Mutating a nanobody against a TonB domain protein

The starting design was a nanobody that lay against a TonB C-terminal domain-containing protein from Hyphomicrobiales, with its CDR3 loop running along a target strand and its CDR2 loop resting on a nearby helical surface. Every structure and binding outcome here was computed, and none was measured in an experiment.

Target sequence: MKRFALFGAAALFFCASSHPGFAQEKSCRQNNPVNTLEAMWDALGRCWQAPVGSKGMEVTVRFSLKRDGSLYGKPQITWLKKDGSERERKDFVASVFGALETVLPIPFTESMGKAVAGRPLTIRFSSRDPNEKTL

Starting nanobody: QVQLVESGGGLVQAGGSLRLSCAASGSIFSIIRMGWYRQAPGKQRELVAAIFSDGSTNYADSVKGRFTISRDNAKNTVYLQMNSLKPGDTAVYYCNLRQRDGGTLEWYWGQGTQVTVSS

Predicted structure:
């Protein structure tokens, strides 16, 4: 007795390829838990790279973080040194906001996240000019 | 003010090695990160390698396994050991330093050192 029924329909399922830059976007971030203000300040700056030609530029940014270390609302510029061209200043500001976007969320411990949540933070980002005069 | 002085650049044949040094001096506070960037003619400046205060490192994919960044904390000096050099590694190499002074994050560039890799 019977039977061989040979029907093979191989349905090929392809997964979409992953984004090639995903791992690189995380390479500068703080991975270890943050449980002190000093560690938080250091972590917030880990992804910032000043643009070429930005020497002498400064911006002060104010923002708050959520308990989970993500942004609460949008960062606000509280001071911008009027140096360089408008394009150069825009590029400098973009570098700072891009760095904050990349580095967040900060991996707070539970107690640190509770302590920092909703509190205003102010950071100055400064691209130094090594030839700055002492006057 | 911080001064960054790069040294160790030069001309080398493909497959050769060079070691770059960058010494930081002046008003040193809390160094968070030192690194090496490079810029070839007609290209944008790109990160090559960075070392953070906690000893963690970051490398560009194009140099992984060939380049090693290291640091001497006593001298505030960072090094880049470059092995198996290729003509595509030809660029000006710039040291950078990022430090924190209280609520201020500071970024410094060095003057650059030329690396030329001949075929």
């Amino acid at each position: 007795m019977k039977r061989f029924a040979l029907f093979g329909a191989a349905a090929l399922f392809f997964c979409a390829s992953s984004h090639p830059g995903f791992a690189q976007e995380k390479s500068c971030r703080q991975n270890n838990p943050v449980n002190t203000l000093e560690a938080m300040w250091d972590a917030l700056g880990r992804c910032w790279q000043a643009p070429v030609g930005s020497k002498g530029m400064e911006v002060t940014v104010r923002f708050s973080l959520k308990r989970d270390g993500s942004l609460y609302g949008k960062p606000q510029i509280t001071w911008l040194k009027k140096d360089g061209s408008e394009r150069e200043r825009k590029d400098f500001v973009a570098s700072v906001f891009g760095a904050l976007e990349t580095v967040l969320p900060i991996p707070f411990t539970e107690s640190m996240g509770k302590a920092v949540a909703g509190r205003p933070l102010t950071i100055r980002f400064s691209s130094r000019d090594p030839n700055e005069k002492t006057l | 003010q911080v001064q960054l002085v790069e040294s160790g650049g030069g001309l080398v044949q493909a497959g050769g090695s060079l070691r770059l040094s960058c010494a930081a001096s002046g008003s040193i506070f809390s160094i968070i990160r030192m690194g090496w960037y490079r810029q070839a003619p007609g290209k944008q400046r790109e990160l090559v390698a960075a070392i953070f205060s906690d000893g963690s490192t970051n490398y560009a994919d194009s140099v992984k396994g060939r380049f090693t960044i290291s640091r001497d904390n006593a001298k505030n000096t960072v090094y880049l050991q470059m092995n198996s050099l290729k003509p595509g590694d030809t660029a000006v190499y710039y040291c950078n330093l990022r430090q924190r002074d209280g609520g201020t994050l500071e970024w410094y560039w060095g003057q650059g050192t030329q690396v030329t890799v001949s075929s």

Residues are numbered sequentially along each chain, without an antibody numbering scheme. In CDR3, G103, L105 and W107 formed backbone hydrogen bonds with the target's R124, S126 and R128, while R100 paired with the target's acidic E38 and D42. In CDR2, F52 and D54 met target R46, and N58 reached target S27. Framework residues Y37 and R45 touched the target's Q49 and V52, respectively. Each variant was made from, and compared with, the best design so far, called the template.

The first mutation, D54W in CDR2, was predicted to diminish binding severely. The aspartate had formed a salt bridge with target R46, which a bulky, neutral tryptophan cannot do. The variant could not be placed reliably on the target, so lost charge and added bulk were both possible causes.

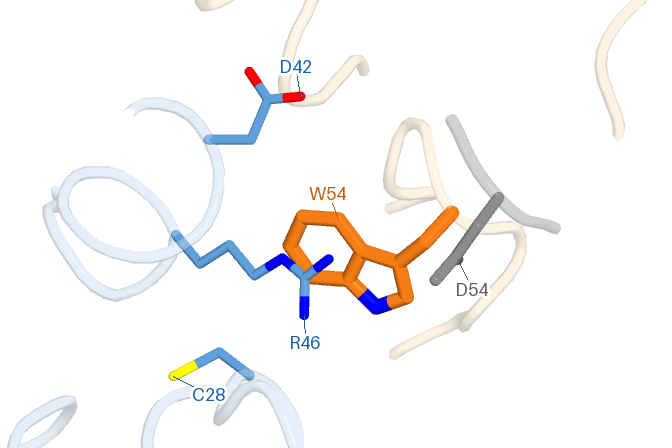
D54W is shown with the old side chain in gray, the new one in orange, and target residues C28, D42 and R46 in blue. Throughout, dashed lines are the polar contacts of just the one model drawn; the text counts only contacts that most of the models share.

D54N, at the same position, was also strongly disfavored by the calculation. Asparagine is nearly the same size as aspartate but has no charge, and it only grazed target R46. Taken together, the two variants suggested that the negative charge was what mattered, and D54 stayed.

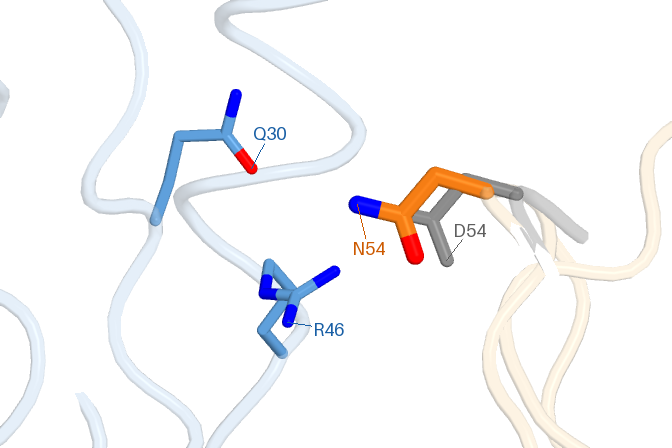
D54N is shown with target residues Q30 and R46.

In CDR1, R33K was predicted to diminish binding. The arginine had brushed the target's R46 and Q49, whereas the shorter lysine made no lasting contact. Arginine's reach may have helped, though such faint contacts offered only a weak explanation.

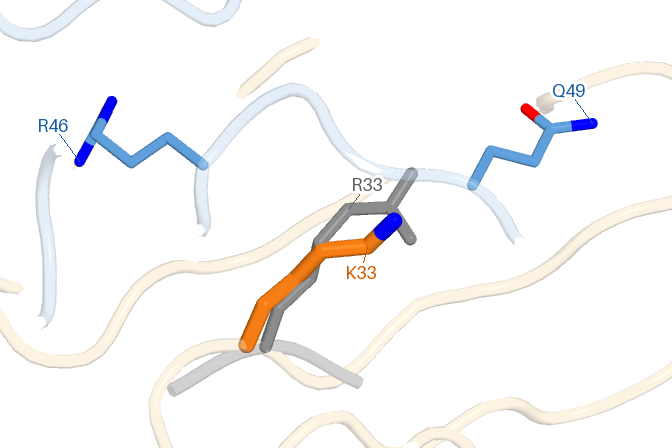
R33K appears beside target residues R46 and Q49.

The calculation heavily disfavored R100G in CDR3. The arginine had formed salt bridges with target E38 and D42 and rested against W41, and glycine kept none of this. Binder I32 gained a contact with target G45, and binder S53 a hydrogen bond to D42, but these apparently could not replace a long, positive side chain on an acidic patch.

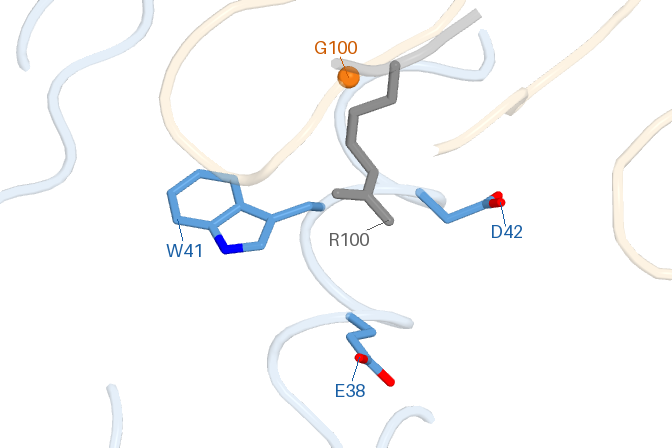
R100G is shown with the target's E38, W41 and D42.

N58K in CDR2 was predicted to diminish binding sharply. The asparagine had hydrogen-bonded to target S27, while the lysine brought a positive charge close to target R46. The nanobody shifted, and its R100 lost the salt bridge to target E38. Repulsion between like charges was a plausible cause, and the starting design remained the template.

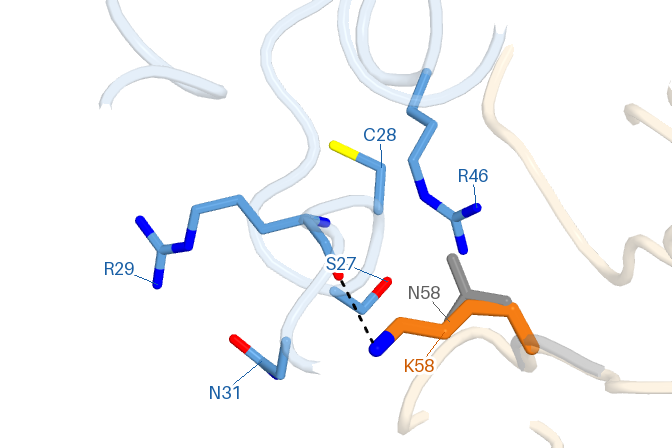
N58K is shown near target S27, C28 and R46, with the old binder laid onto the new pose.

G103L in CDR3 was predicted to boost binding. Glycine had offered only a backbone hydrogen bond to target R124. Leucine preserved that bond and also settled against target W41, so the gain probably came from covering part of the aromatic ring with a nonpolar side chain. This variant became the template.

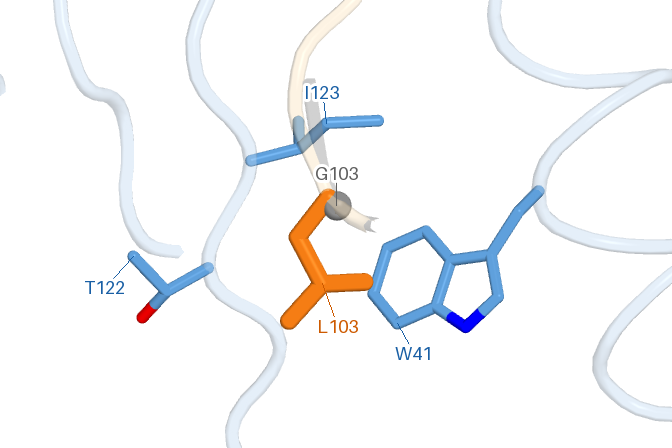
G103L is shown with target residues W41, T122 and I123.

Further along CDR3, E106Y left predicted binding about the same. The glutamate had lain against target R128 and formed a salt bridge with it. Tyrosine gave up the charge pairing but touched both S126 and R128 on the target, perhaps an even trade. The template kept E106.

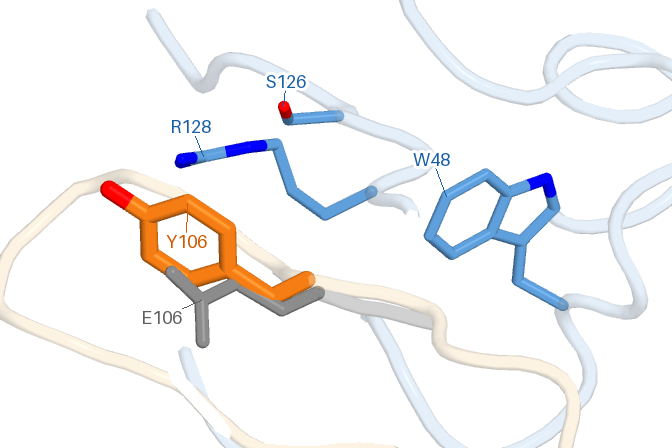
E106Y appears with the target's W48, S126 and R128.

M34R in CDR1 was favored by the calculation. Neither methionine nor arginine made steady contact with the target, so the contacts did not explain the result. This position usually faces into a nanobody's core, where a charge would call for caution. The mutation joined G103L in the template.

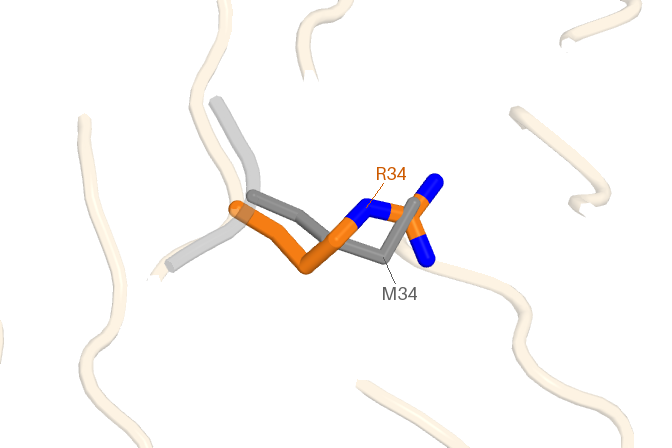
M34R is shown with no target residue close enough to be drawn.

Back in CDR3, L103Q made little difference to predicted binding. Like leucine, glutamine lay against target W41 and kept the backbone bond to R124, and it added a hydrogen bond to the backbone of target T122. Reaching W41 therefore seemed to matter more than being strictly nonpolar. L103 was retained.

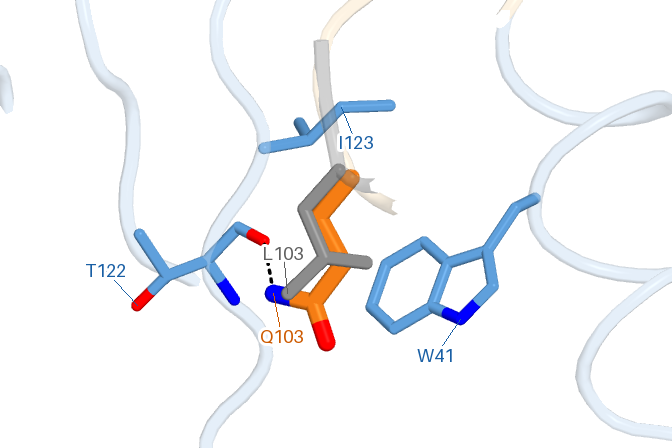
L103Q is shown beside target W41, T122 and I123.

F52V in CDR2 was strongly disfavored by the calculation. The phenylalanine ring had covered target C28 and R46, but the short valine hardly reached R46. Elsewhere, binder Y37, R45 and W109 lost the contacts with target F22 that they had in this template, while Y37 gained packing against target Q49. An aromatic face suits arginine's flat, charged end, and losing it probably accounted for much of the drop.

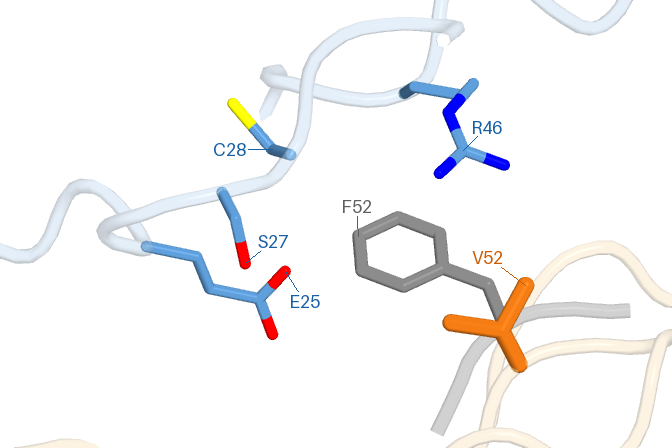
F52V is shown with target residues E25, S27, C28 and R46.

With W107F in CDR3, predicted binding was essentially unchanged. Phenylalanine sat against the target's W48, Q49 and A50 as tryptophan had, with the same backbone bonds to S126 and R128. Other contacts rearranged, as the binder let go of target F22 and E25 and made new contacts with G45, R46 and Q49. The smaller ring appeared sufficient, but the template kept W107.

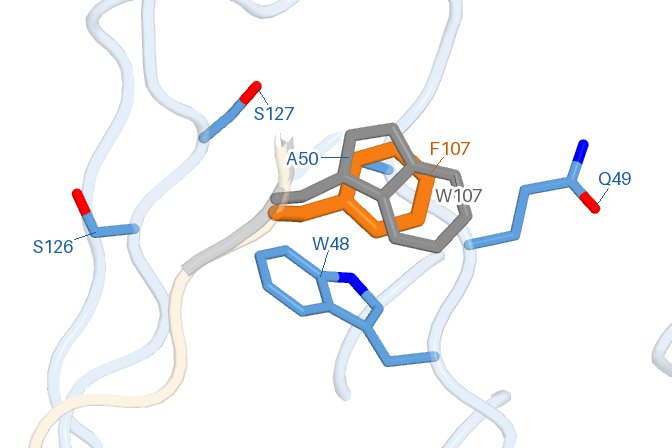
W107F appears with the target's W48, Q49, A50 and S126.

The calculation favored R98L in CDR3. The arginine had hydrogen-bonded to the backbone of target G45, R46 and W48 and leaned on the latter two, whereas leucine simply rested against W48. Binder R33, however, gave up a salt bridge with target E25 and took over the bonds to the R46 and W48 backbone. Binder Y37 and R45 again left target F22, with Y37 settling on Q49.

A nonpolar neighbor for target W48 and less positive charge near target R46 may both have helped, with R33 supplying the hydrogen bonds. R98L was carried forward alongside G103L and M34R.

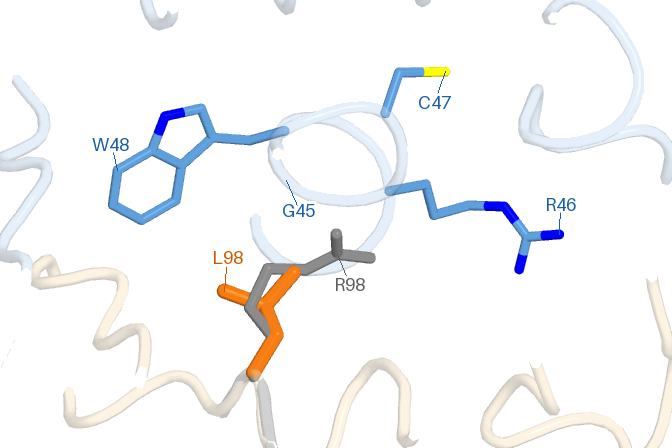
R98L is shown with target residues G45, R46, C47 and W48.

W107Y was neither favored nor disfavored by the calculation. Tyrosine preserved the contacts with target W48, Q49 and A50, as well as the backbone pairing. As with phenylalanine, the site seemed to accept another aromatic ring, and the template did not change.

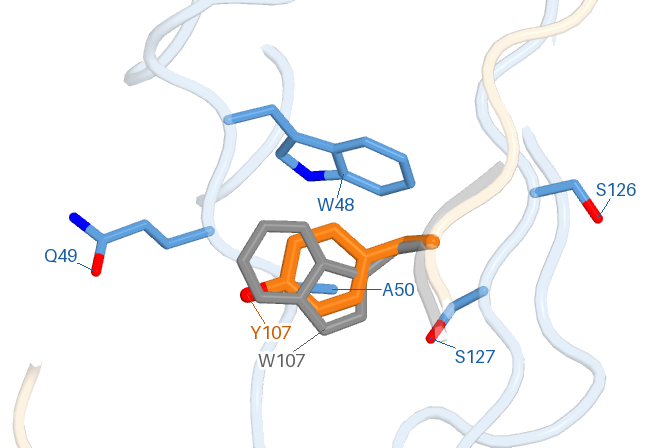
W107Y is shown beside target W48, Q49, A50 and S126.

L105D in CDR3 was predicted to diminish binding drastically. The leucine had nestled among the target's G45, W48, I123 and F125 while its backbone bonded to R124 and S126. With aspartate, no dependable binding arrangement emerged. The likely reason was the cost of burying a charge in such a hydrophobic patch.

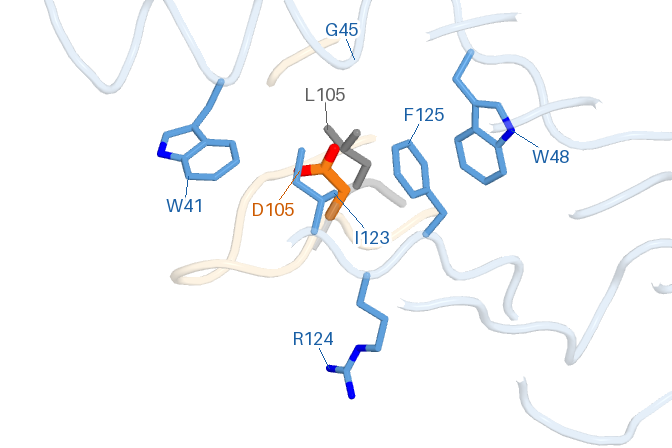
L105D appears with target residues including G45, W48, I123 and F125.

L105V, in the same spot, left predicted binding about level. Valine reached the same target residues and held the same backbone bonds, while binder I32 and R100 gained packing against target G45 and D42, respectively. The patch appeared to care more about nonpolar character than exact size. The template kept leucine.

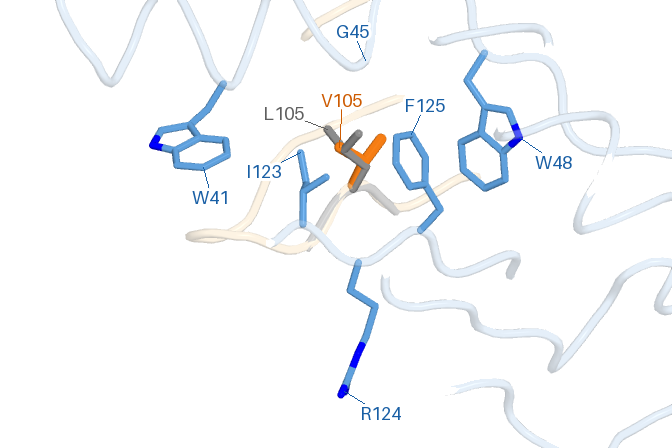
L105V is shown with the target's G45, W48, I123 and F125.

E106D had no appreciable effect on predicted binding and was not adopted. In this template the glutamate touched target R128 without a salt bridge, and aspartate did likewise, though binder L105 lost its contact with target W48. Along with E106Y, this suggested a tolerant position.

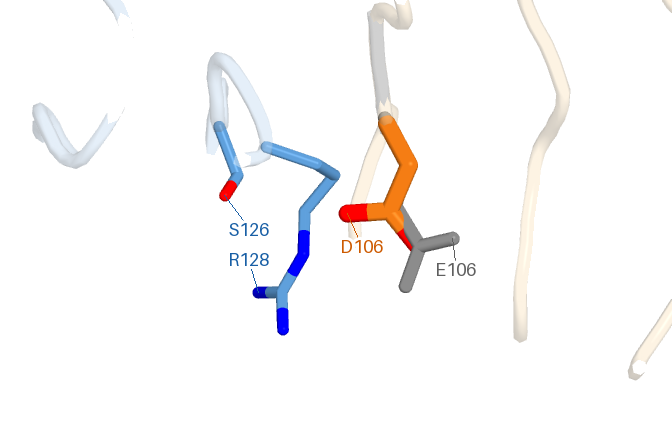
E106D is shown beside target S126 and R128.

In CDR1, S30G was about neutral in the calculation. The serine had only skimmed target D42, and glycine made no steady contact, so there was probably little to lose. New contacts from binder Q1 to target E132 and from binder R100 to the backbone of target E38 brought no clear benefit, and S30 stayed.

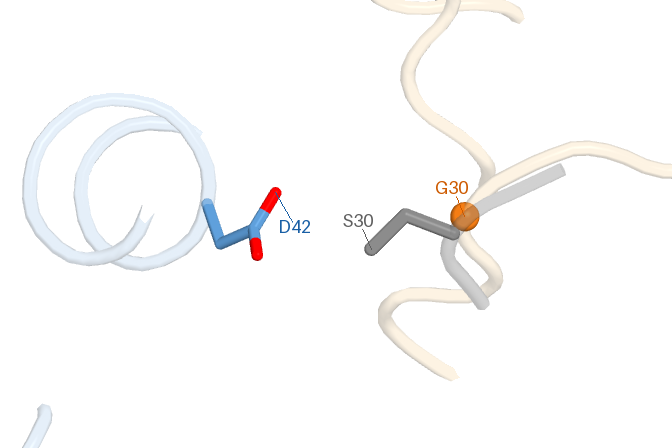
S30G is shown with target residue D42.

The best design overall carried M34R, R98L and G103L. It was strongly favored over the starting nanobody by the calculation, and its interface was predicted with confidence.

Final nanobody: QVQLVESGGGLVQAGGSLRLSCAASGSIFSIIRRGWYRQAPGKQRELVAAIFSDGSTNYADSVKGRFTISRDNAKNTVYLQMNSLKPGDTAVYYCNLLQRDGLTLEWYWGQGTQVTVSS

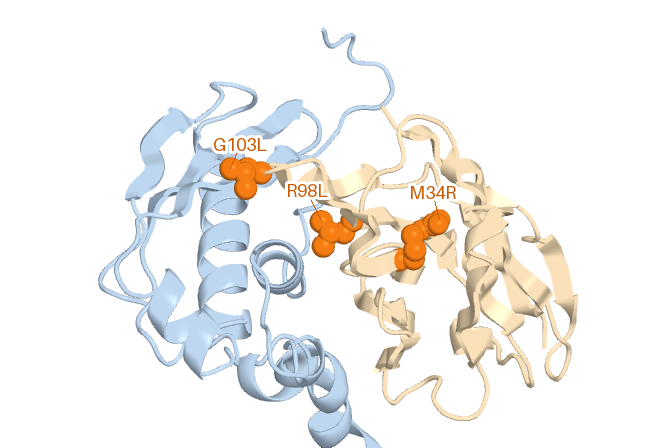
The whole final complex is shown with the target in pale blue, the binder in pale orange, and side chains that differ from the start as orange spheres.

For this target, the predictions favored a CDR3 whose backbone paired with target R124, S126 and R128 and whose side chains covered the neighboring nonpolar surface. That meant leucine or valine at binder position 105, any of the three aromatic residues tried at 107, leucine at 98 against target W48, and leucine or glutamine at 103 to reach target W41. Around these, they favored binder R100 facing target E38 and D42, an aromatic F52 and an acidic D54 at target R46, and a neutral, polar N58 beside target S27. Arginine was preferred at binder positions 33 and 34, the latter for no visible reason, while 30 and 106 tolerated the mutations tried. The changes predicted to cost the most, and so the ones to avoid, were a negative charge at binder position 105, a positive charge at 58, loss of the charge at 54, and cutting back the side chains at 52 or 100.